# Substitutions in a minibinder against an Actinomycetes ABM domain protein

An arginine projects from a strand of the target, an ABM domain-containing protein from Actinomycetes, offering a charged tip for polar partners and a long stem for packing. Beside it lies a helical surface of mostly small and nonpolar residues.

Target sequence: MSFVVVARYRVRPGATDQVLALLDEMAAASRKEPGNRRYRVHQGVEDPRTVVLYEEYDSEADFTAHCASDHFRRLVLEGVVPLLESRDVVRLDPREEVTA

Starting minibinder, 86 residues: DEEIFKKRLGKEYAPLITAIKNFAKAYGNKEKAKKLFKKIYKYAEKNDKKLSKKEINKLQSKIMDEVDDFLDEKIKEKKEKEKKKR

Predicted starting complex, target first:
């Protein structure tokens, strides 16, 4: 029923604190979107330059609206992306939960 | 152009177009945005009727994959240029 996005970023050396600050701001803004269910920022345990986002939306269309937002353009496209060495984003349909 | 997009995509038209415009504004790449708009137009033109939600989702995913690929290319190009310059 929901739509899930997982993003794995590898941050450029020296830029991790900047990226995390931008993503904290991004998370706060994203949680205010009517179609956002969750936006969580994770930092790698072995590699602090690895950052993983778990995002959950009511639908794929709500993820498209997220990408259309001004805060996405300002914080992600103009802020975070220039500070990355790489990104890998997957869009996911959750499997239905199995009840015993 | 816009009327065909609205007819085929319904309420999904504005967010998809705006997402592409965000990309173009951030990177100043109007040529890539024009190519993406042309792809949406050609897809909508091939279909005589309003697209189903499933068909709209497929189109949105395809376009967003191309945006993702372009962003990945830009990140890799910048990384390689900076690495080799110094």
């Amino acid at each position: 029923m929901s739509f899930v996005v997982v993003a794995r970023y590898r941050v450029r050396p020296g830029a991790t604190d900047q990226v995390l600050a931008l993503l904290d701001e991004m998370a706060a803004a994203s949680r205010k979107e009517p179609g956002n269910r969750r936006y969580r920022v994770h930092q790698g345990v072995e590699d602090p330059r690895t950052v993983v986002l778990y995002e959950e939306y009511d639908s794929e269309a709500d993820f498209t609206a997220h990408c259309a937002s001004d805060h996405f353009r300002r914080l992600v496209l103009e802020g975070v992306v220039p500070l990355l060495e790489s990104r890998d984003v997957v869009r996911l349909d959750p499997r239905e939960e199995v009840t015993a | 152009d816009e009327e065909i997009f609205k007819k085929r995509l319904g309420k999904e038209y504005a967010p998809l177009i705006t997402a592409i415009k965000n990309f173009a504004k951030a990177y100043g790449n109007k040529e890539k945005a024009k190519k993406l708009f042309k792809k949406i137009y050609k897809y909508a033109e091939k279909n005589d009727k309003k697209l189903s939600k499933k068909e709209i989702n497929k189109l949105q995913s395809k376009i967003m994959d191309e945006v993702d690929d372009f962003l990945d290319e830009k990140i890799k190009e910048k990384k390689e240029k900076e690495k080799k310059k110094r």

Helix 2 of the binder runs along the target's helical surface from Thr64 to Leu77, while helix 4 follows the target strand carrying Arg87 and Arg91. All structures and binding outcomes here are computed, not measured. Each candidate makes substitutions in the binder, starting from the best design so far, called the parent.

## 1. Q60L/D72S

Binder Gln60 grazes target Ala61 and Thr64, and binder Asp72 forms a salt bridge with target Arg87. The pair is predicted to weaken binding. The new leucine rests against target Glu60, but the serine hardly reaches Arg87. Losing that polar contact may outweigh the added packing.

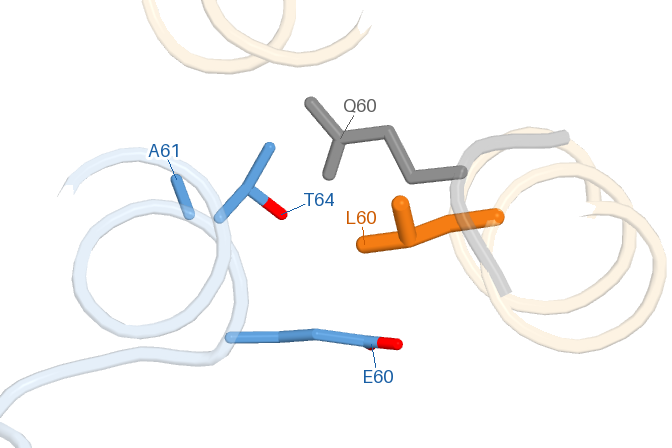
Q60L, with the old side chain in gray, the new one in orange, and target Glu60, Ala61 and Thr64 in blue. In every panel, a dashed line is a polar contact in that particular model; only those that persist from model to model count as bonds in the text.

## 2. A26R/L71I

Binder Ala26 and Leu71 both contact target Leu77, and Leu71 also meets target Arg87. Predicted affinity falls. The arginine adds contact with target Glu78 and the isoleucine with target Val81, but binder Asn22 loses hydrogen bonds to the target backbone at Cys67 and Ser69. Bulk at position 26 may displace helix 2.

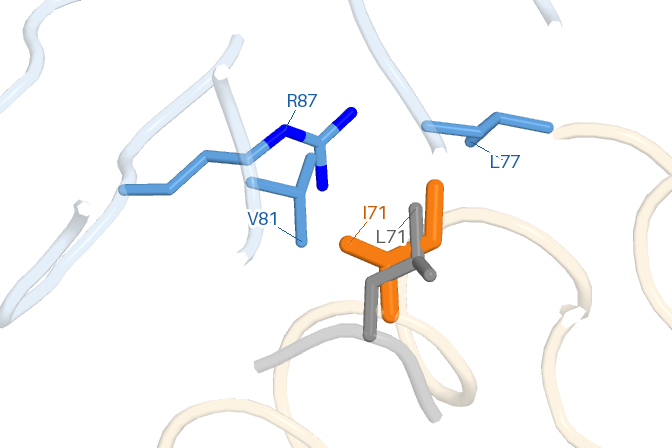
L71I beside target Leu77, Val81 and Arg87.

## 3. I17D/D65E

Binder Ile17 has no lasting target contact, while Asp65 pairs with target Arg91. Predicted affinity is essentially unchanged, and the parent stays. The longer glutamate only brushes Arg91, suggesting that this salt bridge is dispensable, although shifts in packing elsewhere could mask a cost.

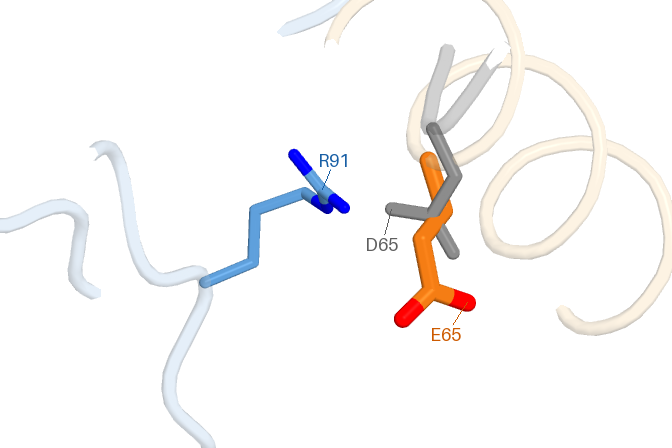
D65E with target Arg91.

## 4. L16H/D72W

Binder Leu16 lies against target Thr64, and binder Asp72 pairs with target Arg87. These substitutions are expected to hurt greatly. The binder can no longer be placed reliably, so its new contacts are unknown. A more polar residue at 16 or a bulky ring at 72 could each be responsible.

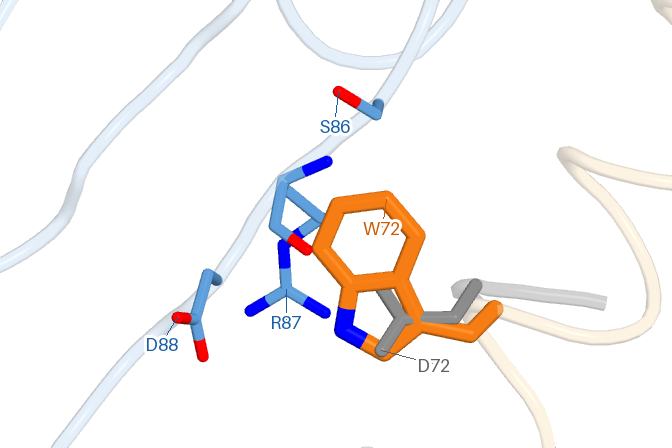
D72W overlaid on the parent's pose, with target Ser86, Arg87 and Asp88.

## 5. L16Y/I75F

Binder Leu16 contacts target Thr64, while binder Ile75 nestles among target Val81, Leu84, Glu85 and Arg87. Predicted affinity decreases sharply, and no dependable binding geometry emerges. One or both aromatic rings may be too large for spaces that accommodate aliphatic side chains.

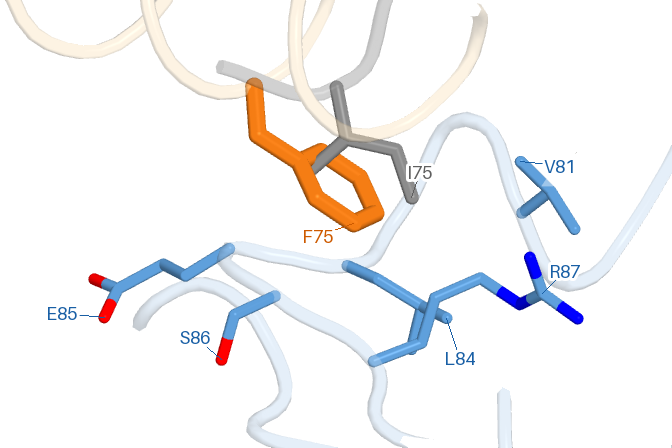
I75F overlaid on the parent's pose, with target Val81, Leu84, Glu85, Ser86 and Arg87.

## 6. E12Y/N22D

Binder Glu12 makes no consistent contact. Binder Asn22 hydrogen-bonds to the target backbone at Cys67, Ala68 and Ser69, and leans on target Ala68 and Arg73. The change is computed to be highly unfavorable, with the binder's placement uncertain. Asparagine can donate hydrogen bonds to backbone carbonyls and aspartate cannot, which is a plausible cause.

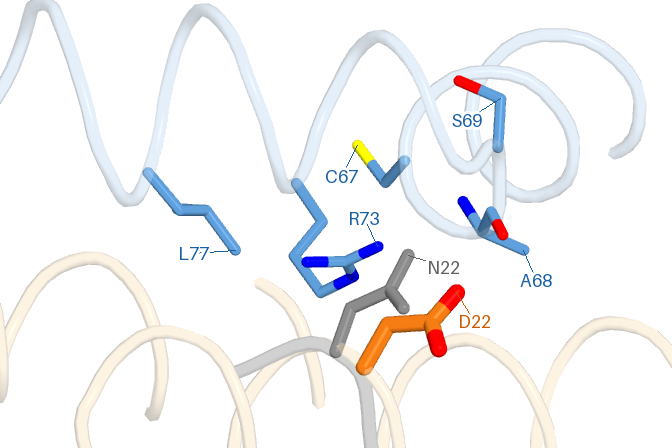
N22D overlaid on the parent's pose, with target Cys67, Ala68, Ser69 and Arg73.

## 7. N22D/D72A

Binder Asn22 engages the target backbone, and Asp72 engages target Arg87. Predicted affinity falls steeply, and the model settles on no trustworthy arrangement. Two large losses sharing N22D point toward the amide at 22, though neither isolates it, and alanine here also removes a polar partner for Arg87.

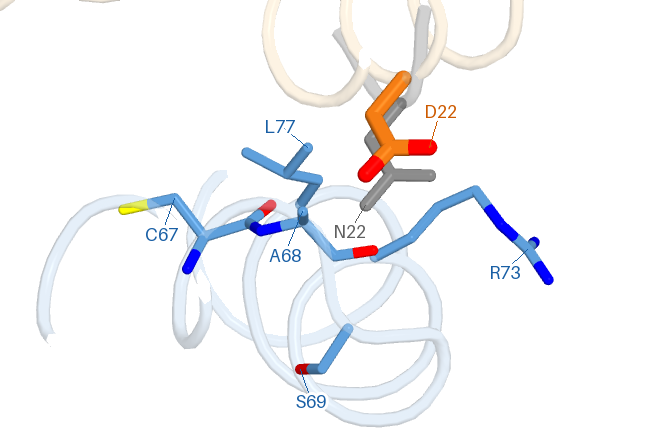
N22D superimposed on the parent's pose, near target Cys67, Ala68, Ser69, Arg73 and Leu77.

## 8. D68N/D72Q

Binder Asp68 forms salt bridges with target Arg87 and Arg91, plus a backbone hydrogen bond with Arg87, which also pairs with binder Asp72. Replacing both acids is predicted to weaken binding. The resulting pose is too uncertain to assign contacts. Removing both charges may leave Arg87 without a nearby counterion.

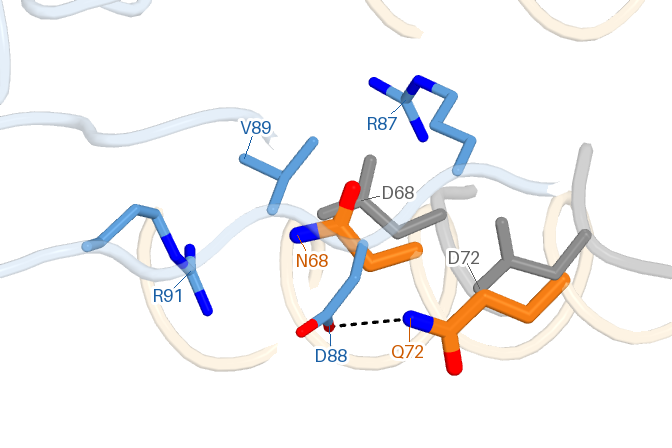
D68N/D72Q with target Arg87, Asp88, Val89 and Arg91.

## 9. D72Y/K79E

Binder Asp72 pairs with target Arg87, and binder Lys79 skims target Arg12 and Glu85. Predicted affinity decreases. The tyrosine makes only marginal contact with Arg87, and the new glutamate just reaches Glu85. The lost polar contact is a likely cost, perhaps compounded by bringing two acids together.

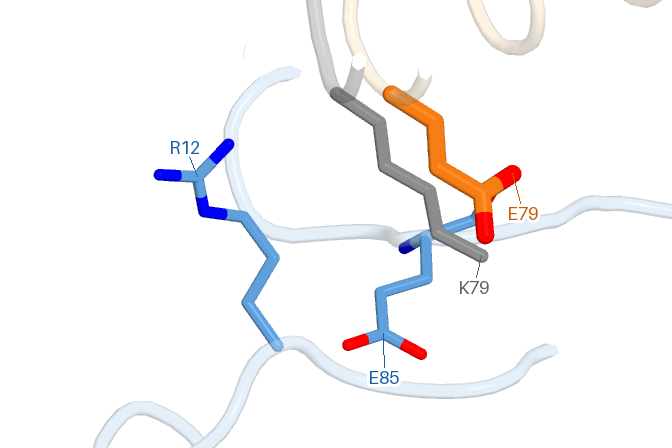
K79E with target Arg12 and Glu85.

## 10. N29D/D72N

Binder Asn29 occupies a loop with no regular target contact, and Asp72 makes its salt bridge to target Arg87. Predicted affinity rises, and this candidate becomes the parent. Asn72 hydrogen-bonds to Arg87, while binder Asp68 loses its salt bridge to target Arg91. Position 72 thus appears to need a short polar group more than a charge, although N29D may also contribute.

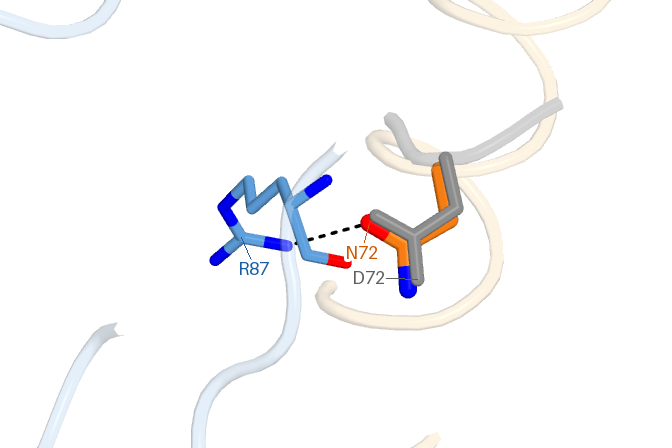
D72N with target Arg87.

## 11. F23M/M64L

In this parent, binder Phe23 contacts target Phe72 and Leu77, and binder Met64 contacts target Cys67. The pair is computed to be roughly neutral and is not retained. Met23 only grazes Leu77, Leu64 shifts to target Phe63 and Arg91, and binder Asn22 loses some hydrogen bonding. The new packing may offset these losses.

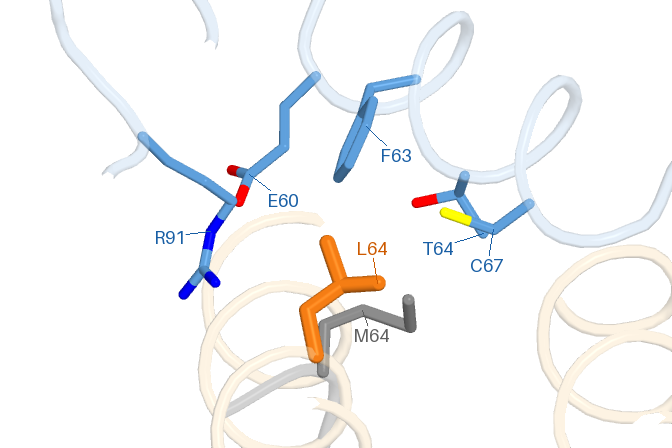
M64L among target Glu60, Phe63, Thr64, Cys67 and Arg91.

## 12. Y27E/L71Y

Binder Tyr27 hydrogen-bonds to the backbone of target Leu77, and binder Leu71 sits against target Leu77 and Arg87. The substitutions are predicted to weaken binding severely, leaving no credible pose. Glutamate cannot replace the tyrosine hydroxyl as a donor, and a ring at 71 may crowd the interface.

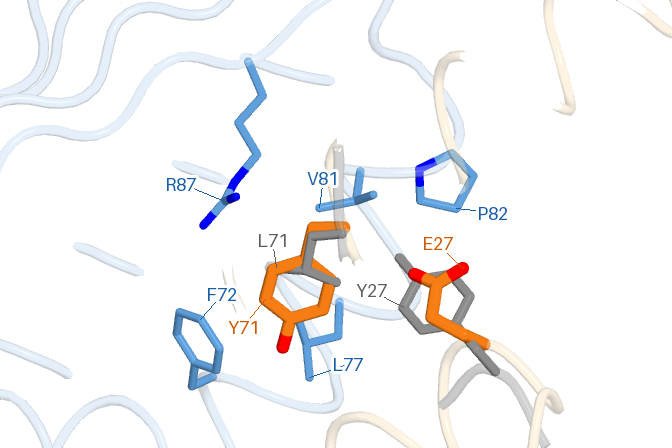
Y27E/L71Y overlaid on the parent's pose, with target Phe72, Leu77, Val81, Pro82 and Arg87.

## 13. E12T/N22M

Binder Glu12 lightly touches target Ala61, while binder Asn22 bonds to the target backbone and contacts target Arg73. This combination is expected to hurt. Thr12 has no stable contact, and Met22 keeps Arg73 but makes none of the hydrogen bonds. Binder Thr18 and Ala19 also lose packing, suggesting that the amide helps seat helix 2.

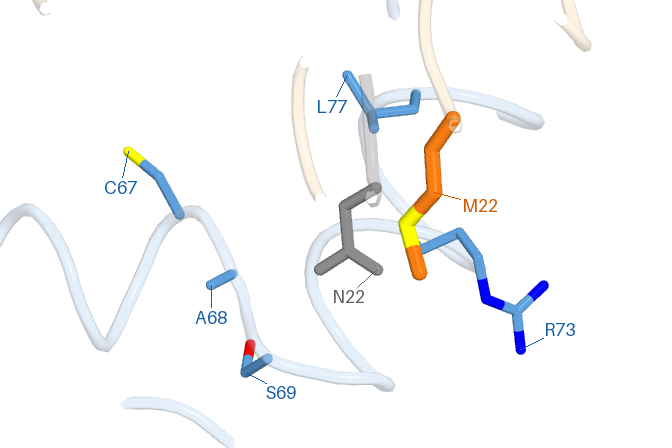
N22M with target Cys67, Ala68, Ser69 and Arg73.

## 14. E12V/N22S

The same binder residues change: Glu12, near target Ala61, and Asn22, bonded to the target backbone from Cys67 to Ser69. The result is computed to be unfavorable. Val12 remains peripheral, and Ser22 merely skims target Ala68, Arg73 and Leu77. Serine can donate a hydrogen bond but is probably too short here.

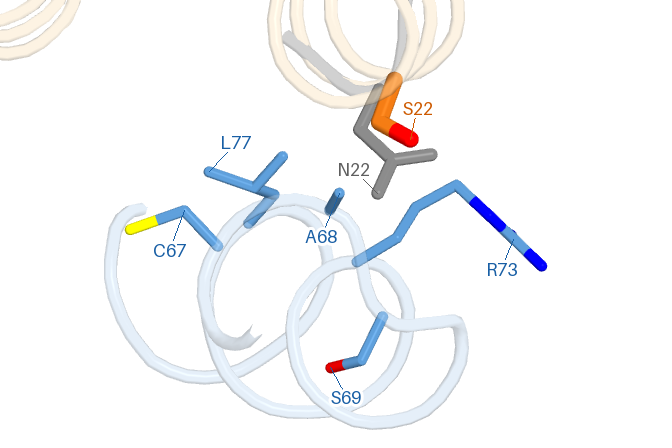
N22S with target Cys67, Ala68, Ser69, Arg73 and Leu77.

## 15. A26I/I75V

Binder Ala26 contacts target Leu77, and binder Ile75 contacts target Val81, Leu84, Glu85 and Arg87. Predicted affinity falls. Ile26 adds target Arg73 and Glu78, while Val75 gains target Ser86 but loses Val81 and Arg87. As with A26R, binder Asn22 loses its bonds to target Cys67 and Ser69, again suggesting that bulk at 26 displaces the helix.

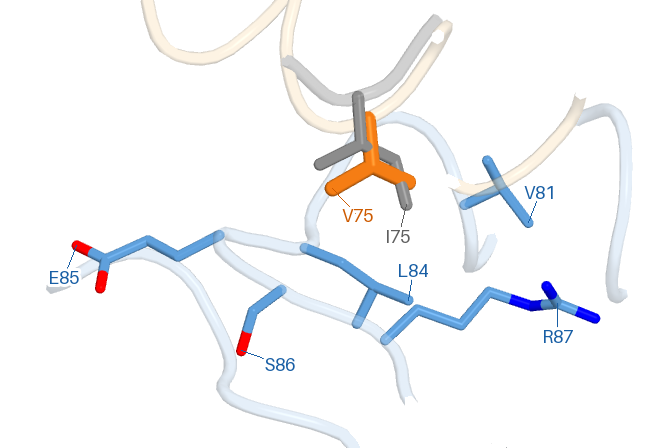
I75V among target Val81, Leu84, Glu85, Ser86 and Arg87.

## 16. L71Y/N72E

Binder Leu71 lies against target Leu77 and Arg87, and binder Asn72 hydrogen-bonds to that arginine. A large decrease in predicted affinity follows, with no reliable placement of the binder. L71Y is shared with candidate 12, making crowding a reasonable inference, though the longer side chain at 72 may also interfere.

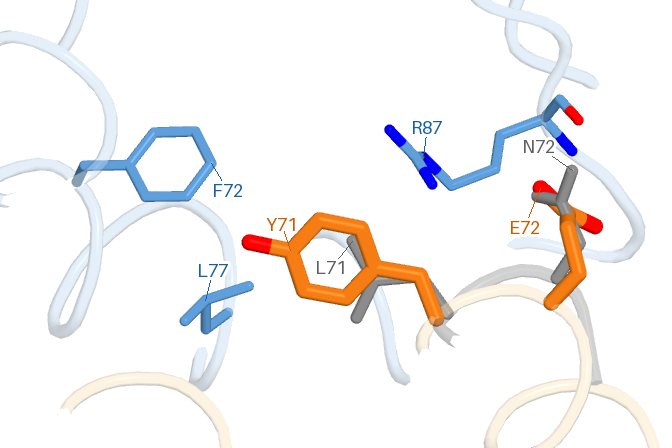
L71Y/N72E overlaid on the parent's pose, with target Phe72, Leu77 and Arg87.

## 17. N47S/L71I

Binder Asn47 is a loop residue without persistent target contact, and Leu71 meets target Leu77 and Arg87. The pair is predicted to strengthen binding and is carried forward. Ile71 keeps both contacts and adds target Val81, while binder Asn22 gains packing against target Ala68. The branched isoleucine probably fits this patch better, which would implicate A26R in candidate 2, although an effect of N47S cannot be excluded.

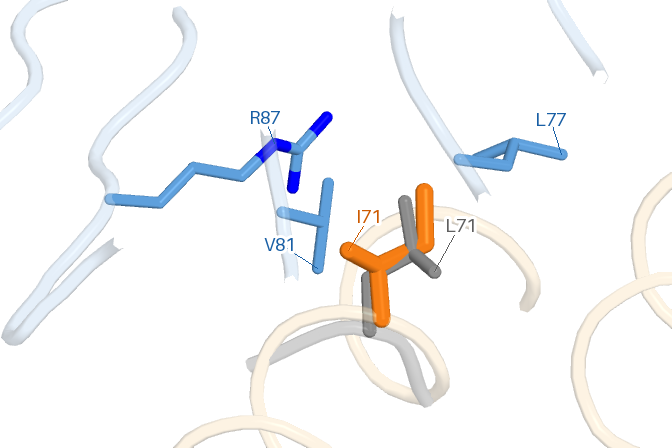
L71I with target Leu77, Val81 and Arg87.

## 18. T18G/K78L

Binder Thr18 rests on target Ala68. Binder Lys78 hydrogen-bonds to the backbone of target Pro82 but sits near the positive charge of target Arg12. Predicted affinity increases, and both substitutions are kept. Gly18 scarcely contacts Ala68, while Leu78 lies against Pro82. Binder Ile75 and Lys79 gain packing with target Ser86 and Glu85, respectively. Trading charge repulsion for nonpolar contact is a likely benefit, though the contacts do not explain any role for glycine.

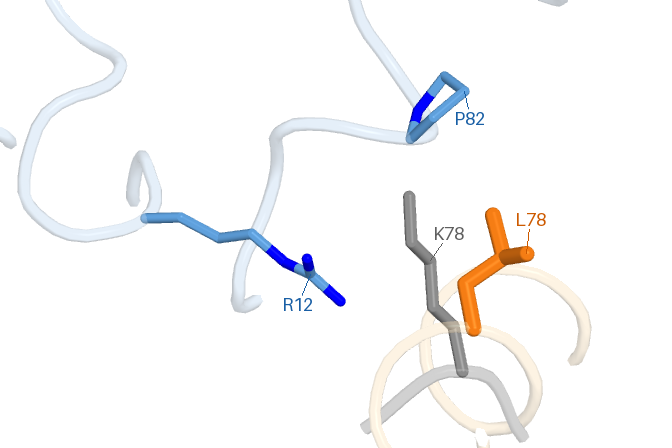
K78L with target Arg12 and Pro82.

## The final design

The best design is candidate 18, which carries T18G/N29D/N47S/L71I/D72N/K78L relative to the start. Its predicted affinity is far higher, and its interface is modelled with confidence.

Final sequence: DEEIFKKRLGKEYAPLIGAIKNFAKAYGDKEKAKKLFKKIYKYAEKSDKKLSKKEINKLQSKIMDEVDDFINEKIKELKEKEKKKR

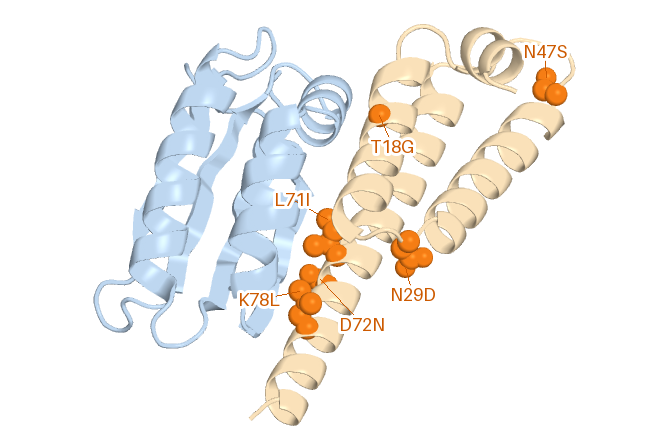
The whole final complex, with the target in pale blue, the binder in pale orange, and side chains that differ from the start as orange spheres.

## What this target wants from a binder

On binder helix 2, the predictions favor asparagine at 22, whose amide bonds to the target backbone from Cys67 to Ser69. Around it, binder Leu16 and Ala19 cover target Thr64, Cys67 and Ala68, while a small Ala26 and the hydrogen-bonding Tyr27 of the binder meet target Leu77.

On binder helix 4, they favor an acid at 68 and a short amide at 72 to hold target Arg87, with isoleucines at 71 and 75 against that arginine and target Val81. Leucine at binder position 78 suits target Pro82, and binder Glu82 pairs with target Arg12. The salt bridge from binder Asp65 to target Arg91 appears less important.

The predictions disfavor replacing binder Asn22, enlarging position 26, neutralizing both 68 and 72, or placing aromatic rings at 16, 71, 72 or 75. A positive charge near target Arg12 also seems best avoided. Because every candidate changes two residues, each of these preferences remains an inference.